Nanobody designs against a Chlorobium TusA family sulfurtransferase

A lysine stood out at this site on the target, a TusA family sulfurtransferase from Chlorobium. It shared a helix with an arginine and several hydrophobic residues, next to a stretch of beta strand. The binder was a 122-residue nanobody. All structures and outcomes described here came from model predictions, not experiments.

Target sequence: MKTLRRLFLANHDIAYTLDVQGISCPANAVRVKAAVGELKDGELLEVLVDEGEAVLRVARTLKDSGYRIVKVEPREQGLSVIVSKK

Starting nanobody: QVQLVESGGGLVQAGGSLRLSCAASGLNFYITTMGWFRQAPGKEREFVAAIDFLGDTKYADSVKGRFTISRDNSKNTQYLQMNSLKPEDTAVYYCAAVNFAEEMTLSTVDYWGQGTQVTVSS

The two are predicted to dock like this:
């Protein structure tokens, strides 16, 4: 069953992947904030981030800055966080 | 296998309070959006409240100011504090989960609990 989120992802390309695994807070969030600042309407950013405090801090920074977290998926190591401007 | 187990339902007089709990297992709770829907006899199941993995909350207009959703990631459990209950709150309340930070709507819910009855008498 498709959702609006899944249809949204199917219609957008990941423009950039930023890997902040192994980088501690707050440096990981600073890098992520810089990267999302380059997003254009309709573009997606993939952020690779460690589980636990790192993903929570990065996700909070993104939401507080007005970006939408579209998806968070587990990987073999860490998590993939998909971010959109809207 | 995912299990959502509700508790805390029952009979209460109008103006009273109840606290529902939903213990979750078999899912990655800390990145899951949790929430509640309810269904009165003869009506469609409707959204009540949700709480995402960051702790941000959303409520149906009919319950704002009276109901509070919360979560405890250490216990893999979400809670619904229901205050100032009215007869129109009478329904079966369902725990709901959406994997991976998706918005919670009737069409996006991945897992449902079995439901717990809440009855508010006048």
């Amino acid at each position: 069953m498709k959702t609006l989120r899944r249809l949204f992802l199917a219609n957008h390309d990941i423009a950039y992947t930023l890997d902040v695994q192994g980088i501690s807070c707050p440096a990981n969030a600073v890098r992520v904030k810089a990267a999302v600042g380059e997003l254009k309407d309709g573009e997606l950013l993939e952020v690779l981030v460690d589980e636990g405090e790192a993903v929570l801090r990065v996700a909070r920074t993104l939401k507080d800055s007005g970006y939408r977290i579209v998806k968070v998926e587990p990987r073999e190591q860490g998590l993939s966080v998909i971010v959109s401007k809207k | 296998q995912v299990q959502l187990v509700e508790s805390g339902g029952g009979l209460v007089q109008a103006g009273g309070s109840l606290r529902l709990s939903c213990a979750a297992s078999g899912l990655n709770f800390y990145i899951t959006t949790m929430g509640w829907f309810r269904q009165a006899p003869g009506k469609e199941r409707e959204f009540v409240a949700a709480i995402d993995f960051l702790g941000d909350t959303k409520y149906a207009d009919s319950v704002k100011g009276r109901f509070t959703i919360s979560r405890d990631n250490s216990k893999n459990t979400q809670y619904l504090q229901m205050n100032s209950l009215k007869p129109e709150d009478t329904a079966v309340y369902y725990c709901a989960a959406v994997n991976f930070a998706e918005e919670m709507t009737l069409s996006t819910v991945d897992y449902w609990g079995q439901g717990t009855q809440v009855t508010v008498s006048s």

Numbering ran sequentially along each chain, without an antibody scheme. At the start, nanobody CDR2 covered the helix: D52 formed a salt bridge with that lysine, target K63, D56 bridged to target R60 and K63, and F53 and L54 lay against the hydrophobic residues. Mutations were always in the nanobody, and each design was compared with the parent sequence, the best found up to that point.

Design 1 combined G55R in CDR2 with A101L and D110N in CDR3. Only A101 had reached the target, grazing I69 and V72. The combination was expected to reduce affinity sharply. No reliable pose emerged, and the sparse original contacts offered little explanation.

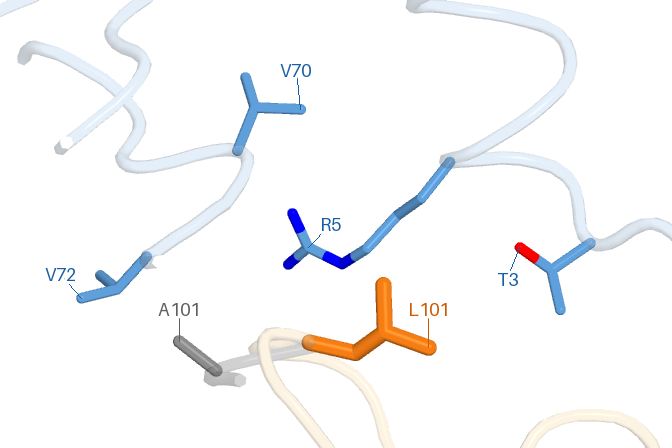
A101L overlaid on the parent pose near target T3, R5, V70 and V72, with the old side chain gray, the new one orange and target residues blue. These views use one predicted model apiece and draw its polar contacts as dashes; the discussion ignores those that don't recur across predictions.

Design 2 carried D52A, D56R and T108P. Both CDR2 aspartates had paired with target K63, and D56 also with R60, while T108 in CDR3 had no stable contact. A large reduction in affinity was expected. The complex could not be modelled confidently, plausibly because two negative charges had been removed and a positive one placed opposite a basic patch.

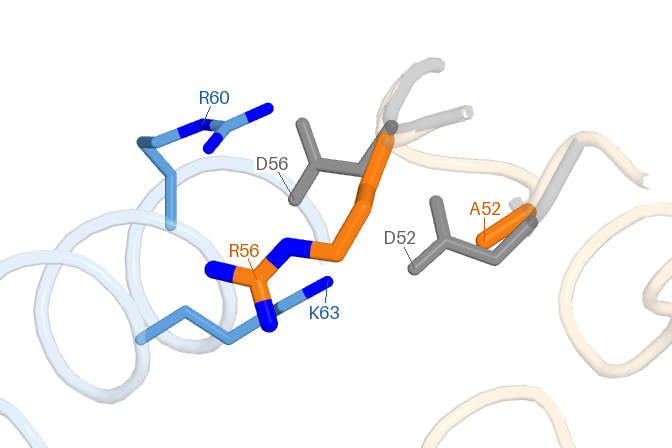
D56R and D52A overlaid on the parent pose beside target R60 and K63.

Design 3 made D56E at the residue bridging target R60 and K63, plus T108L and D110A at CDR3 positions without lasting contacts. These were expected to reduce affinity. The pose was uncertain. Glutamate kept the charge, so its extra length may have fitted poorly, though either CDR3 mutation could have been responsible.

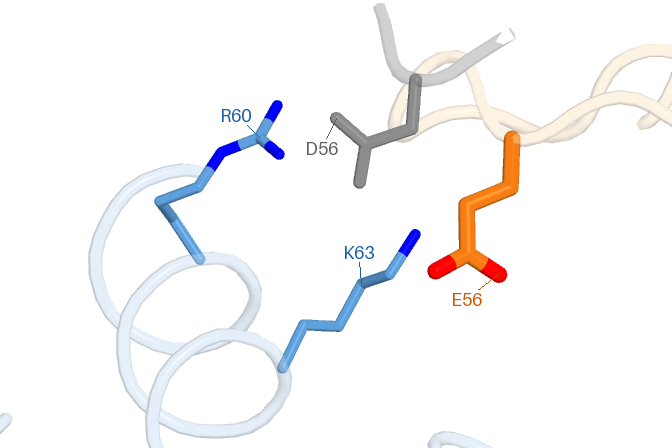
D56E with target R60 and K63.

Design 4 introduced the aromatic mutations L54Y, D56Y and E103W. L54 had rested on target L56, A59, R60 and K63, D56 had supplied salt bridges, and E103 had no regular partner. Affinity was expected to fall steeply. No dependable pose was found, perhaps because the tyrosines crowded the helix while removing a complementary charge.

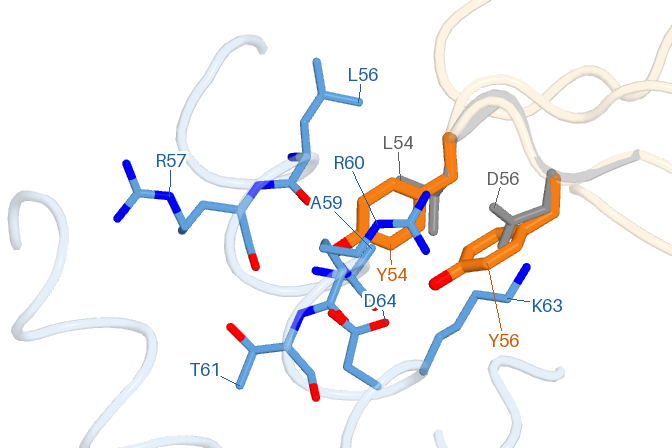
L54Y and D56Y overlaid on the parent pose near target L56, A59, R60 and K63.

Design 5 joined I31F, L54I and T108D. I31 in CDR1 had packed against target V72, P74 and L79, L54 had lain on the helix, and T108 had no persistent contact. The expected effect was reduced affinity. The binding mode was unresolved, although both hydrophobic swaps altered shape where a close fit may have mattered.

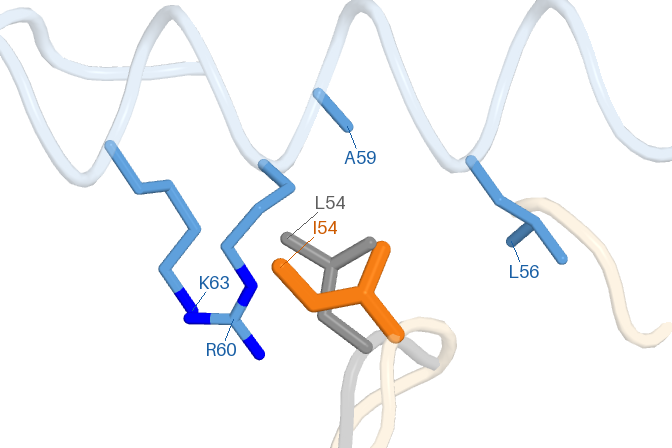
L54I with target L56, A59, R60 and K63.

Design 6 comprised Y30F, V98S and N99D. Y30 in CDR1 had hydrogen-bonded to target E51, and neither CDR3 residue had held a contact. Together they were expected to enhance affinity, and this became the parent sequence. The pose shifted: F30 packed on target V55 and L56, D99 brushed M1, K71 and V72, and S98 still had no partner. Nanobody A101 gained a backbone hydrogen bond with target V70, while nanobody E102 left target R5 and paired with R68. Losing the hydroxyl may have let the ring settle on hydrophobic surface, but no mutation was tested alone.

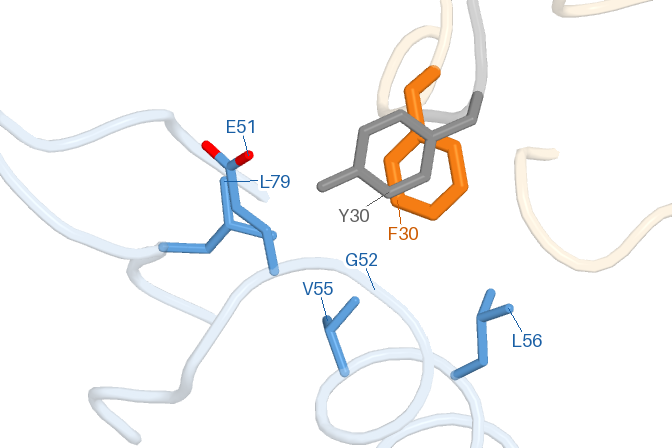
Y30F with target E51, G52, V55, L56 and L79.

Design 7 tried F30K, I31F and E102M. F30 had covered target V55 and L56, I31 had touched V72, E73, P74 and L79, and E102 had formed the salt bridge with R68. This set was expected to reduce affinity greatly. K30 found no stable partner, F31 moved to target E51, V55 and L79, and M102 packed on I69, which nanobody A101 no longer did. Giving up both aromatic packing at position 30 and a salt bridge was the likely cost.

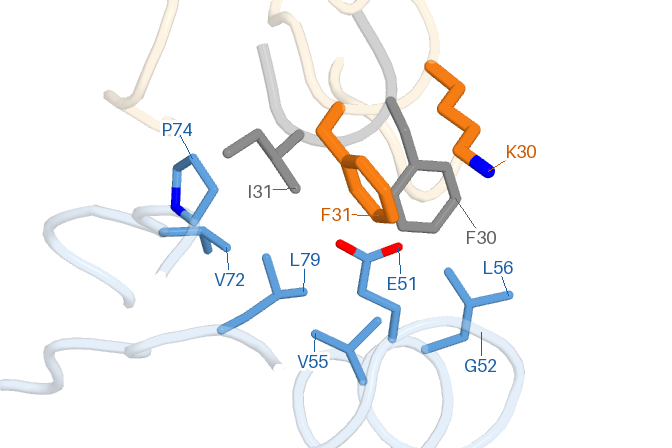
I31F and F30K with target E51, V55, L56, V72 and L79.

Design 8 consisted of D56F, A101F and E102L. D56 had paired with target R60 and K63, and E102 with R68. A101 had packed on target I69 and bonded to the V70 backbone. Much lower affinity was expected. No trustworthy pose remained, consistent with replacing two charge-paired acids by hydrophobic residues.

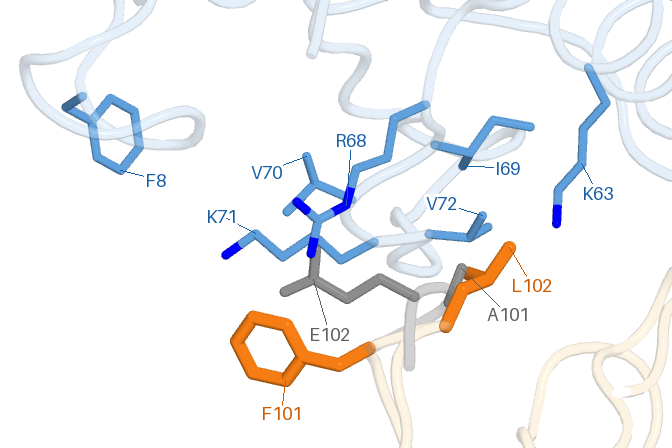
E102L and A101F with target K63, R68, I69 and V70.

Design 9 brought together D52E, F53P and D99R. D52 had paired with target K63, F53 had packed on L56, A59 and V72, and D99 had skimmed M1, K71 and V72. The mutations were expected to reduce affinity substantially. The model settled on no clear pose. Proline may have distorted CDR2, and arginine may have been repelled by target K71.

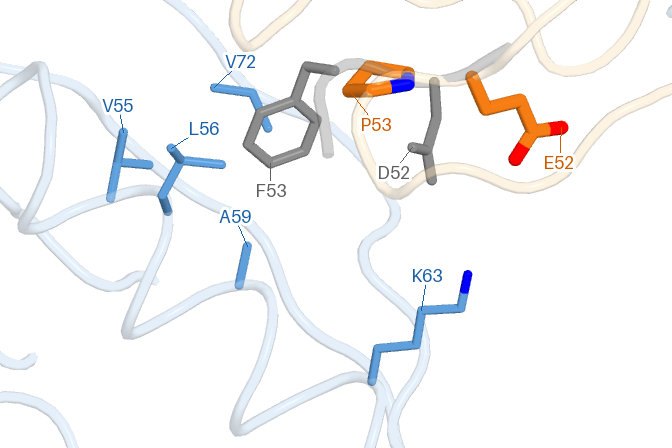
F53P and D52E with target L56, A59, K63 and V72.

Design 10 contained I31M, L54W and Y111G. I31 had sat on the target strand around V72, L54 on the helix, and Y111 in CDR3 lightly against target M1. Here the expectation was a major reduction in affinity. The placement was unreliable, and tryptophan may have been too bulky for the leucine's spot.

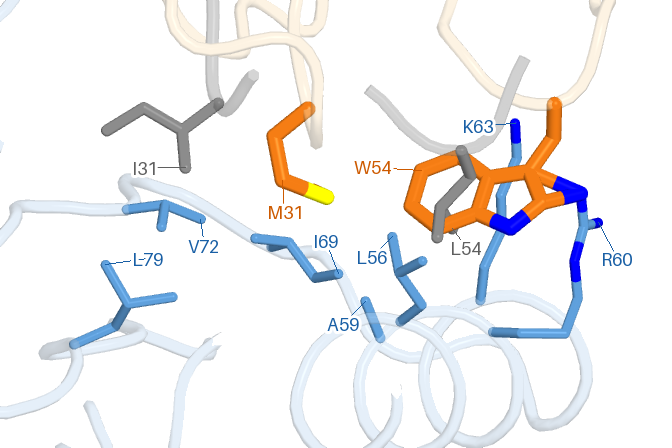
L54W and I31M with target L56, A59, R60, K63, V72 and L79.

Design 11 made N28W, L54S and F100N. N28 in CDR1 had grazed target P74, L54 had covered the helix, and F100 in CDR3 had packed on target F8 and K71. Affinity was expected to drop far below the parent's. No convincing complex formed, possibly because serine was too small and polar to replace the leucine's packing.

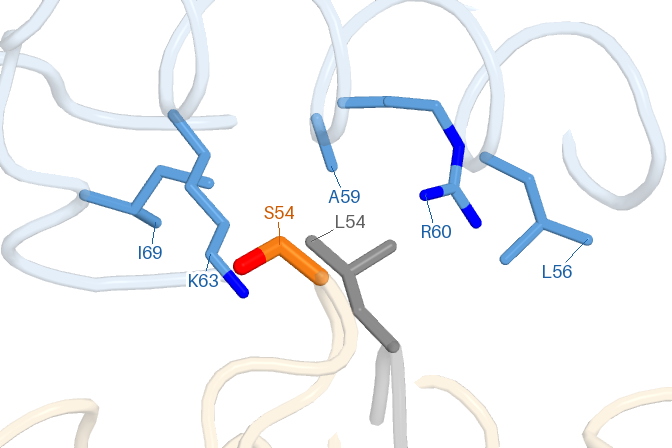
L54S with target L56, A59, R60 and K63.

Design 12 altered CDR3 through D99Y, F100V and Y111T. D99 had lightly touched target M1, K71 and V72, F100 had leaned on F8 and K71, and Y111 had brushed M1. This was expected to reduce affinity. Y99 gained a backbone hydrogen bond with target V72 and packed on P74, but V100 only grazed V70 and K71, and T111 had no partner. The gains apparently did not offset the lost packing or charge.

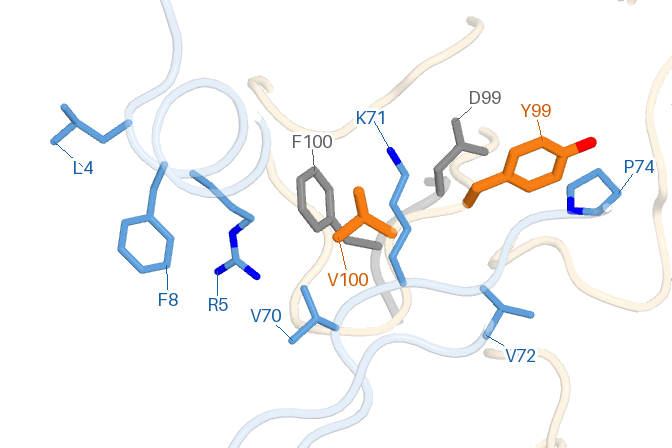
F100V and D99Y with target F8, V70, K71, V72 and P74.

Design 13 used D56N, D99S and Y111S. D56 had held target R60 and K63, while D99 and Y111 had made only glancing contacts. Reduced affinity was the expected result. N56 merely brushed target K63, nanobody L54 lost R60, and S111 had no contact. S99 packed on target K71 and bonded to the V72 backbone, and nanobody F30 reached target G52. Since asparagine nearly matches aspartate in shape, the missing charge at position 56 was a likely cause.

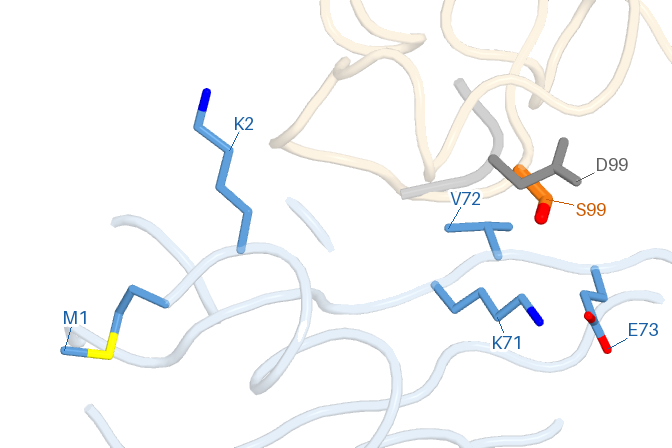
D99S with target K71, V72 and E73.

Design 14 combined F30W, L54I and A101L. F30 had packed on target V55 and L56, L54 on L56, A59, R60 and K63, and A101 on I69, with a backbone bond to V70. The trio was expected to reduce affinity. L101 kept the alanine's contacts and nanobody E102 gained a salt bridge with target R5. However, W30 shifted to target E51, V55 and L79, both W30 and I54 missed target L56, and nanobody I31 lost E73 and L79. Poorer hydrophobic coverage probably outweighed the gain.

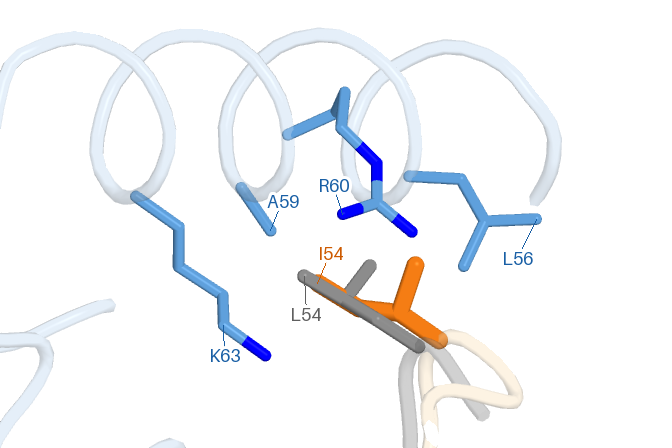
L54I with target L56, A59, R60 and K63.

Design 15 carried F53M, F100S and A101L. F53 had contacted target L56, A59 and V72, F100 had contacted F8 and K71, and A101 had met I69 and V70. These mutations were expected to enhance affinity greatly, and the design became the parent sequence. M53 packed on target V55, S100 hydrogen-bonded to the V70 backbone, and L101 both packed on I69 and bonded to its backbone. Nanobody D99 added packing on target K71 and a backbone bond with V72, although F30 lost target V55 and I31 lost P74. A small polar residue at position 100 may have let CDR3 lie closer along the strand, but the credit belonged to the set.

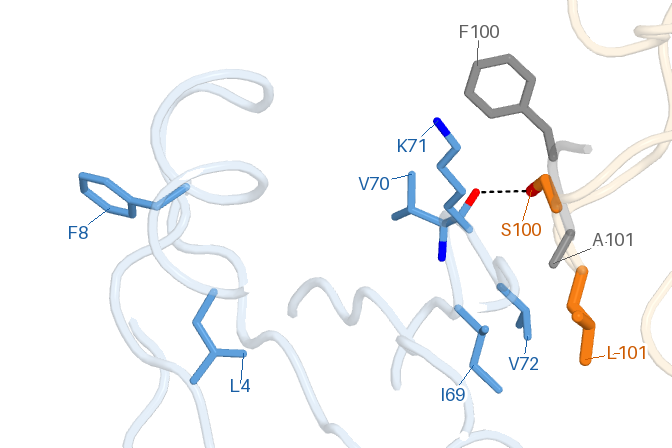
F100S and A101L with target F8, I69, V70, K71 and V72.

Design 16 tested G55R and K58E in CDR2 and S107G in CDR3, none at a position with a lasting contact. Affinity was expected to stay essentially unchanged, and the parent sequence was retained. G107 skimmed target M1, K2, T3 and R5, while R55 and E58 remained without partners, which fitted the neutral result.

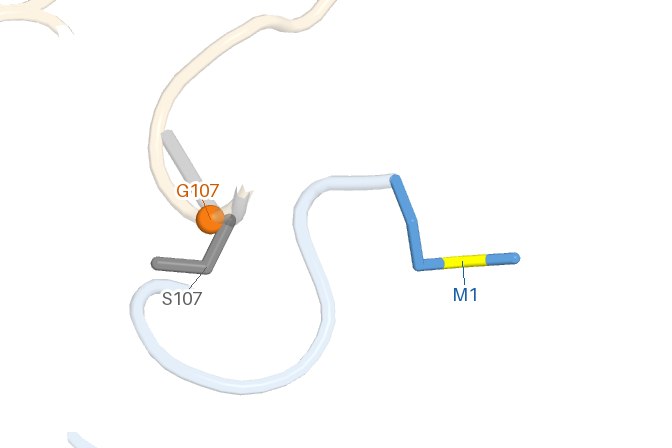
S107G near target M1, with the parent nanobody overlaid on the new pose.

Design 17 introduced I31Y, L54I and S100A. I31 had packed on target V72, E73 and L79, L54 on the helix, and S100 had bonded to the V70 backbone. A steep reduction in affinity was expected. Y31 lost target E73, I54 lost A59 and K63, and A100 packed on R5 and V70 without the hydrogen bond. Nanobody N28 gained packing on target P74, but D99 and E102 lost theirs on K71 and R68. Both the helix and strand contacts seemed to have loosened.

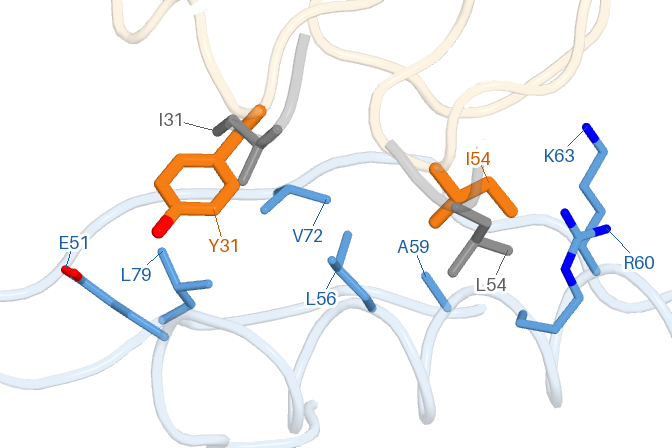
I31Y and L54I with target L56, A59, R60, K63, V72 and L79.

Design 18 made K58E in CDR2 with E103P and D110N in CDR3, all at residues lacking stable target contacts. The combination was expected to enhance affinity and became the parent sequence. The new residues made no steady contacts either, so the interface did not explain the gain. Proline might have stiffened CDR3.

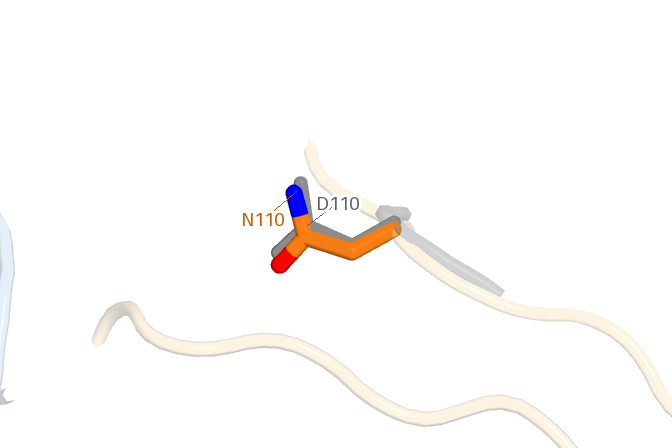
D110N, with no target residue close enough to be drawn.

Design 18 was the best overall, with a confidently modelled interface and much higher expected affinity than the start. It retained Y30F, V98S and N99D from design 6, F53M, F100S and A101L from design 15, and its own K58E, E103P and D110N.

Final nanobody: QVQLVESGGGLVQAGGSLRLSCAASGLNFFITTMGWFRQAPGKEREFVAAIDMLGDTEYADSVKGRFTISRDNSKNTQYLQMNSLKPEDTAVYYCAASDSLEPMTLSTVNYWGQGTQVTVSS

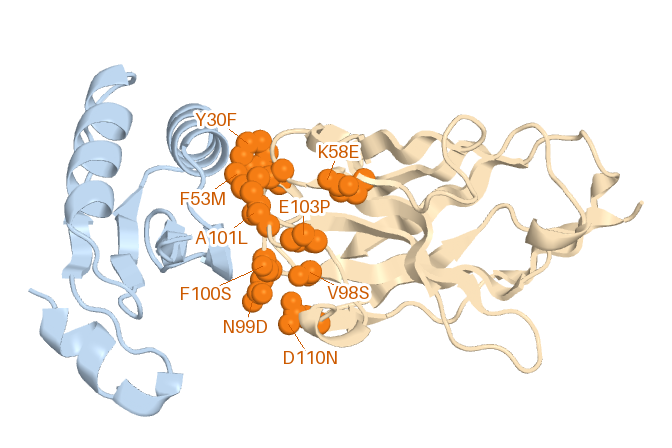
The final complex, with the target pale blue, the nanobody pale orange and side chains that differ from the start shown as orange spheres.

The predictions favored a binder that gripped both helix and strand. On the helix, they favored aspartates at nanobody positions 52 and 56 facing target K63 and R60, leucine at 54 across target L56 to K63, and methionine at 53 on target V55. In CDR1, they favored F30 against target G52 and L56, and I31 against V72, E73 and L79. Along the strand, they favored nanobody D99, S100 and L101 hydrogen-bonding to the backbone of target V72, V70 and I69, with an acidic E102 paired with target R68.

They disfavored removing or lengthening the CDR2 aspartates, replacing L54 even with isoleucine, enlarging I31, putting lysine or tryptophan at 30, and making position 102 hydrophobic. These preferences were inferred from grouped mutations, and context mattered: G55R, A101L and D110N fared badly together at the start, yet each later appeared in a design expected to hold or enhance affinity.